# Mutating a minibinder against an anti-sigma factor antagonist

The target was an anti-sigma factor antagonist from Bacteroidota.

Target sequence: MDFKIDKLDGFMVVKVLKEKLDTNIAPNLKSEIVLLSGNGEKNILLDLSQCNYCDSSGLSSILVANRLCKNADGVFIISGLQPAVERLIAVSQLDTVLNIAPDVEDGIQMMRQSIGEK

Starting binder sequence: QIYDFEKFKVLVDKEYNIAVLKDKDFDVLLLYDLKTGDQYKGDDAEDITATFEDGKFTVELPDEKVTIDLQ

Backbone model:
Amino acid sequence: MDFKIDKLDGFMVVKVLKEKLDTNIAPNLKSEIVLLSGNGEKNILLDLSQCNYCDSSGLSSILVANRLCKNADGVFIISGLQPAVERLIAVSQLDTVLNIAPDVEDGIQMMRQSIGEK
Amino acid sequence: QIYDFEKFKVLVDKEYNIAVLKDKDFDVLLLYDLKTGDQYKGDDAEDITATFEDGKFTVELPDEKVTIDLQ
């Protein structure tokens, strides 16, 4: 099982259960997000707290998720970045593009505030 | 390393083998894997072509072509 998907009030929490968000699971994450988007879910919180590695394939899936939520006038948040993944996002300067929370609890609060203000 | 051009910038990181094209509003136009050639294209990037050959990263737009020597 690669992902845990929980529906909360008005948004989905998708937790990656593998340590590496790479070519082995990134296409599957992309497919899950596309499926959620096709079912009308536009507000997604991605929990990466178990990931200690991400590559360009993983970044691609994150960018697809961000685009799908943004294009649906929804909210995409990522949370729980371990140091190696946080560094990758920083060196690629994607931290100016992505909504990042320190952990899933803060991510949930950010999501509820964003949805309530829309 | 950051390479700044008139309409966009290219950020290259050889440790992670990535090149990222961002427009002036900081939207991601393209993410390119320098090792595999795989790429993500954002919205409004359909007309952008990127290649990496012989240490040179080339980005082609409808009316502009830029090449960055990464050697």

Every complex described here was modelled, and every binding outcome was predicted from those models rather than measured.

## Mutant 1

With Lys9 to Ala, Val28 to Ala and Lys41 to Leu engineered in, the binder was predicted to be a looser partner. Its loop residue Val28 had rested against target Leu63 and Val97, whereas alanine only grazed target Ser56 in an altered pose. Binder position 41 lost its backbone hydrogen bond to target Arg67, and position 9 its faint contact with target Gln93. Shrinking a hydrophobic anchor may have let the binder shift. The starting design remained the incumbent.

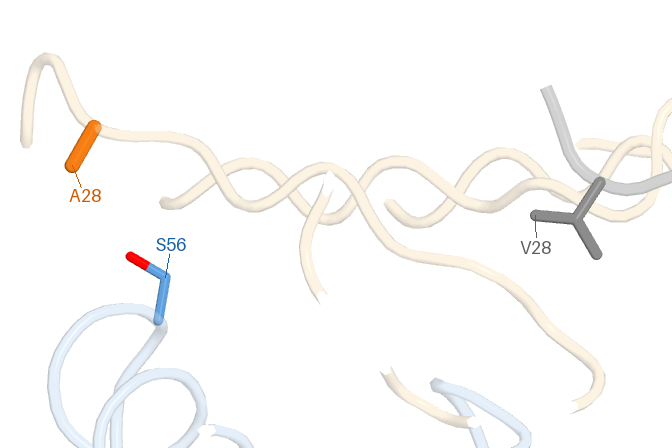
Binder Val28 to Ala near target Ser56, with the old binder laid onto the new pose, the old side chain gray, the new one orange and the target residue blue. Here and below, any dashes link polar atoms that lie close in one sampled model; the text follows the consensus of the predictions, so the two can differ.

## Mutant 2

For Lys22 to Leu, Phe26 to Asn and Tyr40 to Glu, the computed binding verdict was unfavorable. Binder Tyr40, on strand 5, had covered target Leu63, Val64 and Arg67. Glutamate formed salt bridges with target Lys30 and Arg67 and a hydrogen bond to Ser60, but lost Leu63. Binder Leu22 gave up lysine's hydrogen bonds to target Thr96 and the Gln93 backbone, while position 26 still only brushed the target. The new polar contacts apparently could not repay these losses.

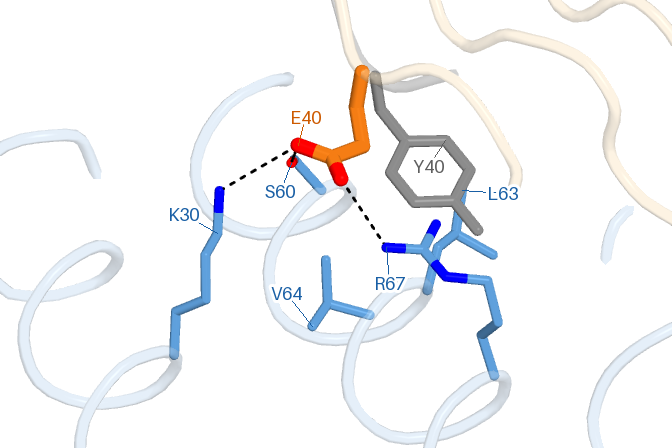
Binder Tyr40 to Glu among target Lys30, Ser60, Leu63, Val64 and Arg67.

## Mutant 3

The variant carrying Leu11 to Asn, Asp13 to Tyr and Asp33 to Ile lost a great deal of predicted affinity. On strand 2, binder Leu11 had lain against target Ser92 and Gln93, and Asp13 against target Val91. On strand 4, binder Asp33 had hydrogen-bonded to target Ser56, which an isoleucine side chain cannot do. The mutant could not be placed reliably, so its contacts and the cause of the loss remained uncertain.

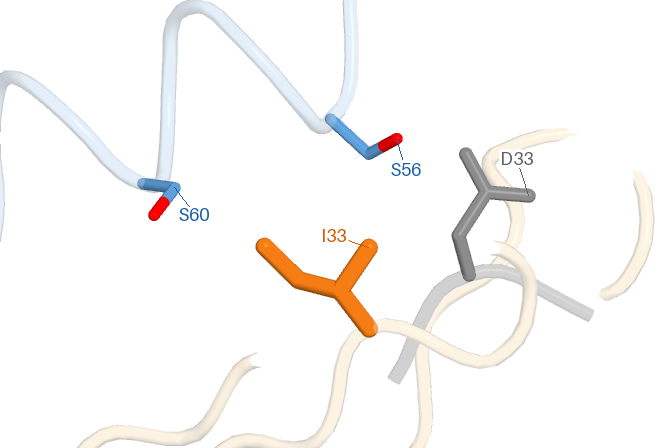
Binder Asp33 to Ile beside target Ser56 and Ser60.

## Mutant 4

Grafting Leu11 to Asp, Glu15 to Asp and Tyr16 to Phe onto the incumbent loosened its modelled grip. Binder Asp11 hydrogen-bonded to target Gln93 but no longer touched Ser92. Binder Phe16 kept its contacts with target Leu88 and Val91 but lost tyrosine's hydrogen bond to Arg87. Position 15 had no lasting contact in either form. One plausible cost was stripping water from a carboxylate placed where leucine had packed.

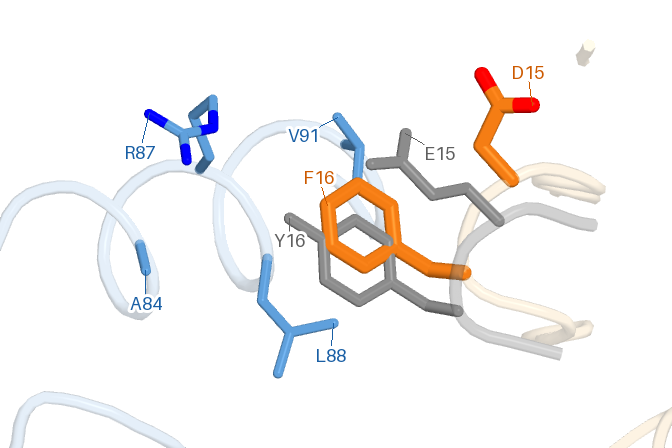
Binder Tyr16 to Phe and Glu15 to Asp near target Ala84, Arg87, Leu88 and Val91.

## Mutant 5

Lys9 to Arg, Leu11 to Val and Tyr16 to Phe together had a favorable predicted effect on binding. The longer Arg9 hydrogen-bonded to target Gln93, which lysine had scarcely reached, and binder Val11 preserved the packing against target Ser92 and Gln93. The binder's Phe16 loop residue lay against target Arg87, Leu88 and Val91, and its Tyr40 gained a hydrogen bond to target Arg67.

Because mutant 4 also carried Phe16, the difference between the two lay in the accompanying mutations, perhaps in keeping position 11 nonpolar. All three were carried into the new incumbent.

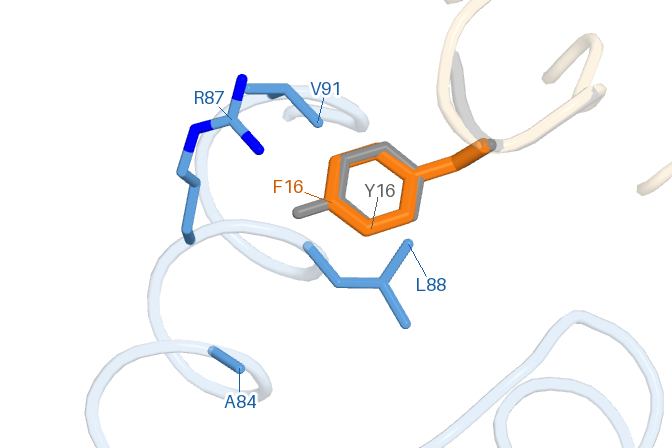
Binder Tyr16 to Phe near target Ala84, Arg87, Leu88 and Val91.

## Mutant 6

With Lys56 to Leu built in, the binder was expected to be an essentially unchanged partner. Neither side chain at this strand 7 position engaged the target steadily, and the mutation was not kept.

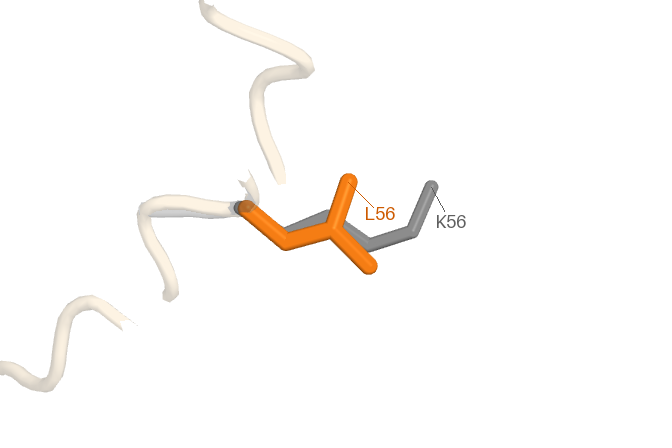
Binder Lys56 to Leu, with no target residue near enough to draw.

## Mutant 7

For Phe26 to Asn alone, the predicted binding verdict was favorable. The phenylalanine in this binder loop had merely skimmed target Thr96 and Val97. Asparagine hydrogen-bonded to both the backbone and the side chain of Thr96. An amide can donate and accept hydrogen bonds, which probably suited this spot better than a poorly buried ring. In mutant 2, with different companions, the same mutation had formed neither bond. Asn26 joined the incumbent.

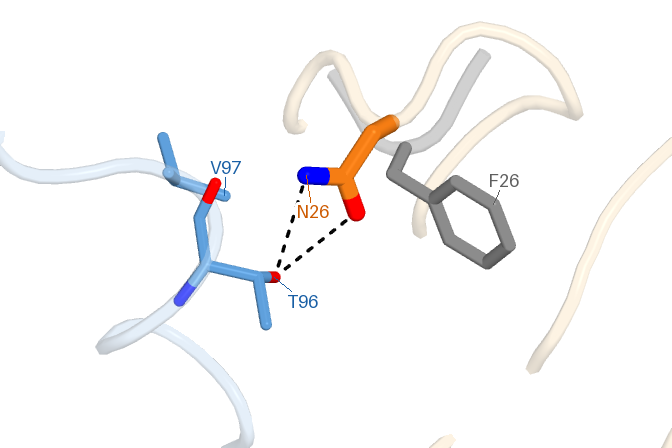
Binder Phe26 to Asn beside target Thr96 and Val97.

## Mutant 8

The Lys22 to Phe variant suffered a large loss of computed affinity. From strand 3, binder Lys22 had hydrogen-bonded to target Thr96 and the backbone of Gln93. The phenyl ring could make neither bond, and the binder adopted another pose in which Phe22 had no stable contact with the target. The incumbent stood.

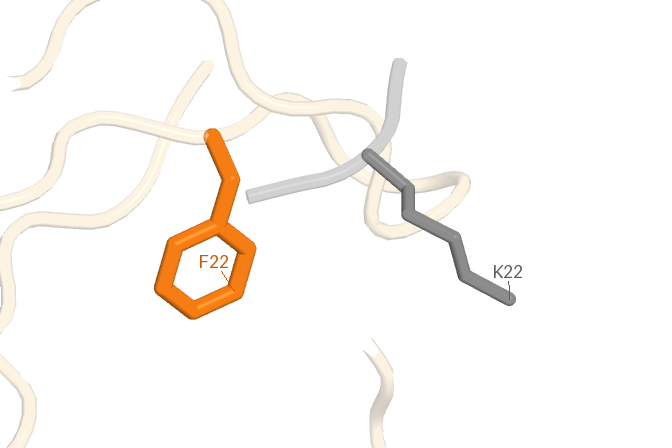
Binder Lys22 to Phe, with the old binder laid onto the new pose and no target residue within drawing range.

## Mutant 9

Adding Ile2 to Thr, Asn17 to His and Lys22 to Phe to the incumbent improved its predicted grip. This time binder Phe22 traded lysine's hydrogen bonds for packing against target Gln93, Leu94 and Val97, a partly hydrophobic surface suited to a ring. On strand 1, binder Thr2 hydrogen-bonded to target Gln93, where isoleucine had only packed. Position 17 made no steady contact before or after.

The contrast with mutant 8 showed that the result with Phe22 depended on its companions. Thr2 may have held the pose in which the ring fitted, although a role for His17 could not be excluded. This triple mutant became the incumbent.

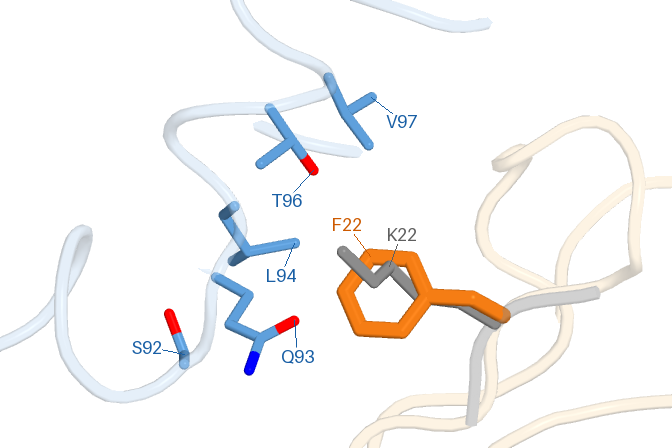
Binder Lys22 to Phe among target Ser92, Gln93, Leu94, Thr96 and Val97.

## Mutant 10

Gln39 to Ser had a strongly unfavorable effect on predicted binding. Binder Gln39 adjoined Tyr40 on strand 5 but had no persistent target contact, and the mutant yielded no trustworthy pose. The contacts did not explain the loss.

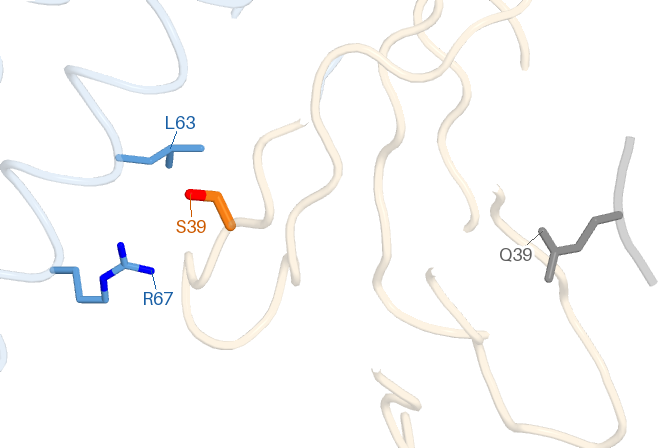
Binder Gln39 to Ser near target Leu63 and Arg67, with the old binder laid onto the new pose.

## Mutant 11

Once Ala45 to Gly was introduced, the binder was predicted to be a far looser partner. This loop alanine had not held the target, and the mutant's placement was uncertain, so no particular contact accounted for the result.

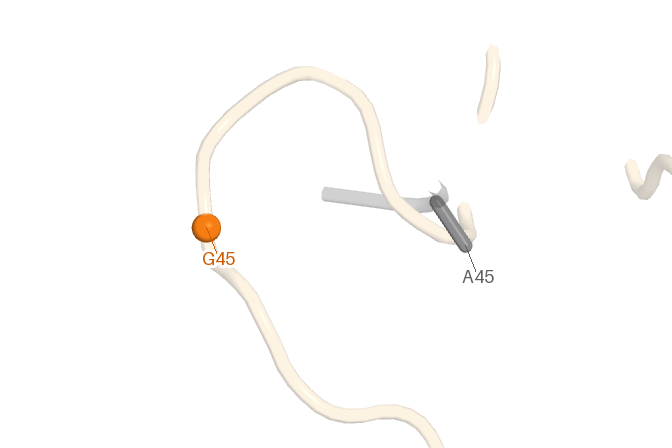
Binder Ala45 to Gly, with the old binder laid onto the new pose and no target residue close enough to show.

## Mutant 12

For Tyr3 to Trp, Ala45 to Gly and Ile48 to Val, the modelled binding verdict was strongly unfavorable. None of the original residues had steadily touched the target. Binder Trp3, on strand 1, now met target Val91, but in a changed pose, while loop positions 45 and 48 remained unengaged. The new contact was therefore no simple addition to the existing interface.

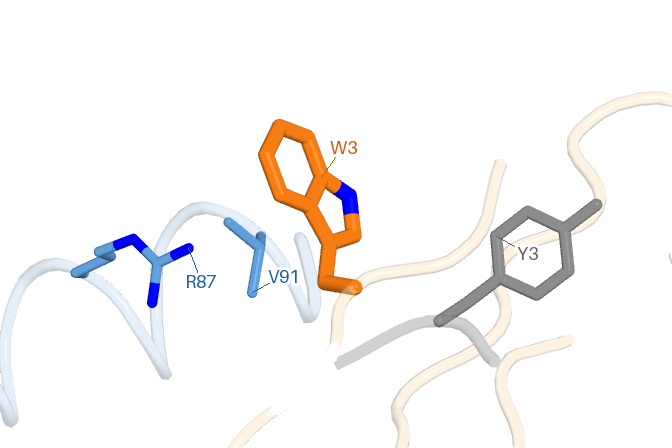
Binder Tyr3 to Trp near target Arg87 and Val91, with the old binder laid onto the new pose.

## Mutant 13

The variant with Tyr3 to Trp, Asp44 to Lys and Ala45 to Gly roughly kept its predicted affinity and was not adopted. None of these binder positions made a lasting target contact before or after. Gly45, so costly alone, was tolerated here for reasons the contacts did not reveal.

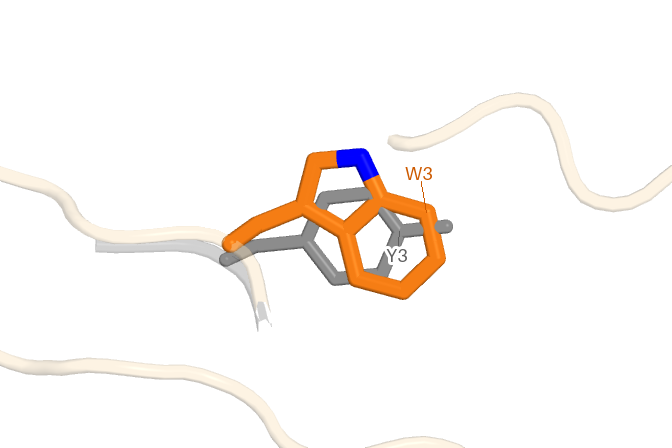
Binder Tyr3 to Trp, with no target residue near enough to draw.

## Mutant 14

Grafting Val10 to Ile, Ile48 to Val and Leu61 to Met onto the incumbent left its computed grip about the same. These conservative exchanges, on strand 2, a loop and strand 7, neither made nor removed a steady target contact. None was retained.

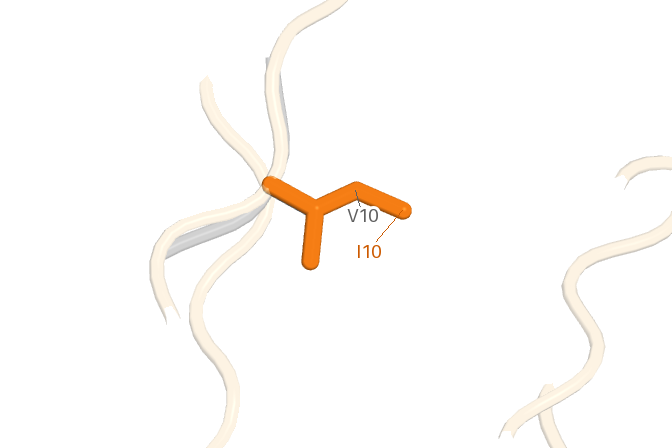
Binder Val10 to Ile, with no target residue within drawing range.

## Mutant 15

Arg9 to Lys, Val11 to Leu and Asn26 to Phe, which restored three starting residues, were unfavorable for predicted binding. Binder Lys9 still hydrogen-bonded to target Gln93, and Leu11 added target Val91 to its contacts. However, binder Phe26 forfeited the hydrogen bonds to target Thr96 and only grazed Val97, while binder Thr2 lost its bond to target Gln93. Mutant 7 suggested that position 26 bore at least part of the cost.

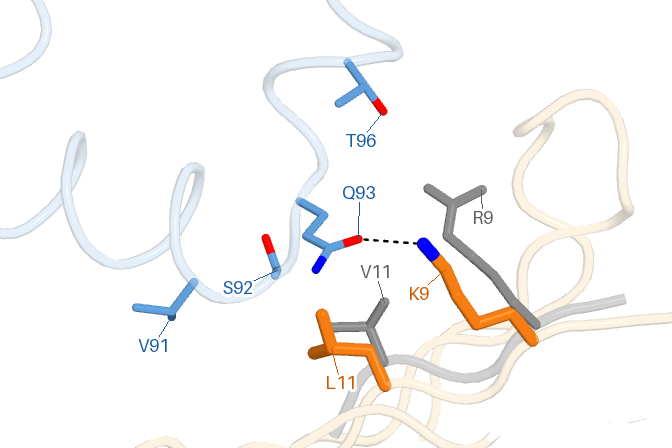
Binder Val11 to Leu and Arg9 to Lys near target Val91, Ser92, Gln93 and Thr96.

## Mutant 16

With Ala45 to Gly, Leu61 to Ala and Gln71 to Asn engineered in, the binder was predicted to be much the same partner. None of these binder positions engaged the target steadily in either form, and the tolerance of Gly45 again went unexplained. The incumbent stayed.

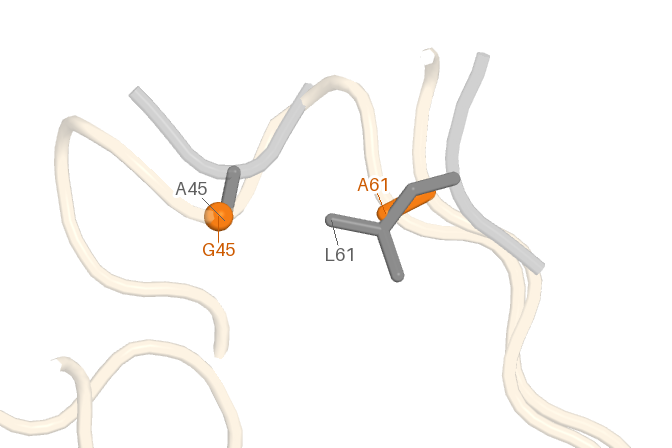
Binder Ala45 to Gly and Leu61 to Ala, with no target residue close enough to show.

## The final design and the target's preferences

The best design was mutant 9, which had a confidently modelled interface and was predicted to bind far better than the start. It carried Ile2 to Thr, Lys9 to Arg, Leu11 to Val, Tyr16 to Phe, Asn17 to His, Lys22 to Phe and Phe26 to Asn.

Final binder sequence: QTYDFEKFRVVVDKEFHIAVLFDKDNDVLLLYDLKTGDQYKGDDAEDITATFEDGKFTVELPDEKVTIDLQ

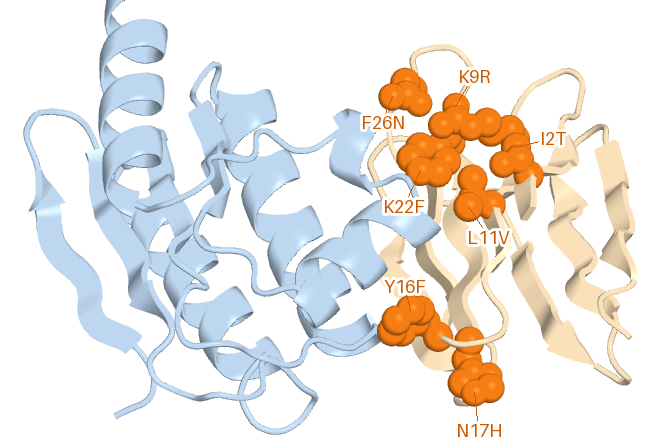
The final complex, with the target pale blue, the binder pale orange and side chains that differ from the start as orange spheres.

The predictions favored a binder that laid hydrophobic and aromatic side chains across the target's helices. Binder Val28, Leu31 and Tyr40 gathered around target Leu63. Binder Phe16 covered target Leu88 and Val91, binder Val11 and Ile18 met target Ser92, and binder Phe22 reached target Leu94 and Val97.

Around this packing, the models favored matched polar groups. The best-isolated case was a small amide at binder position 26 facing target Thr96. Binder Thr2 and Arg9 hydrogen-bonded to target Gln93, and binder Asp33 to target Ser56. The binder's acidic Glu15, Asp27 and Asp43 paired with target Arg87, Lys70 and Arg67, respectively, although none was tested alone.

The predictions disfavored Phe at binder position 26, as well as combinations that put a polar residue at 11, Ala at 28 or Glu at 40. They favored Phe22 only in the company of Thr2 and His17. They also argued for keeping binder Gln39 and Ala45, where single mutations were costly even though neither residue steadily touched the target.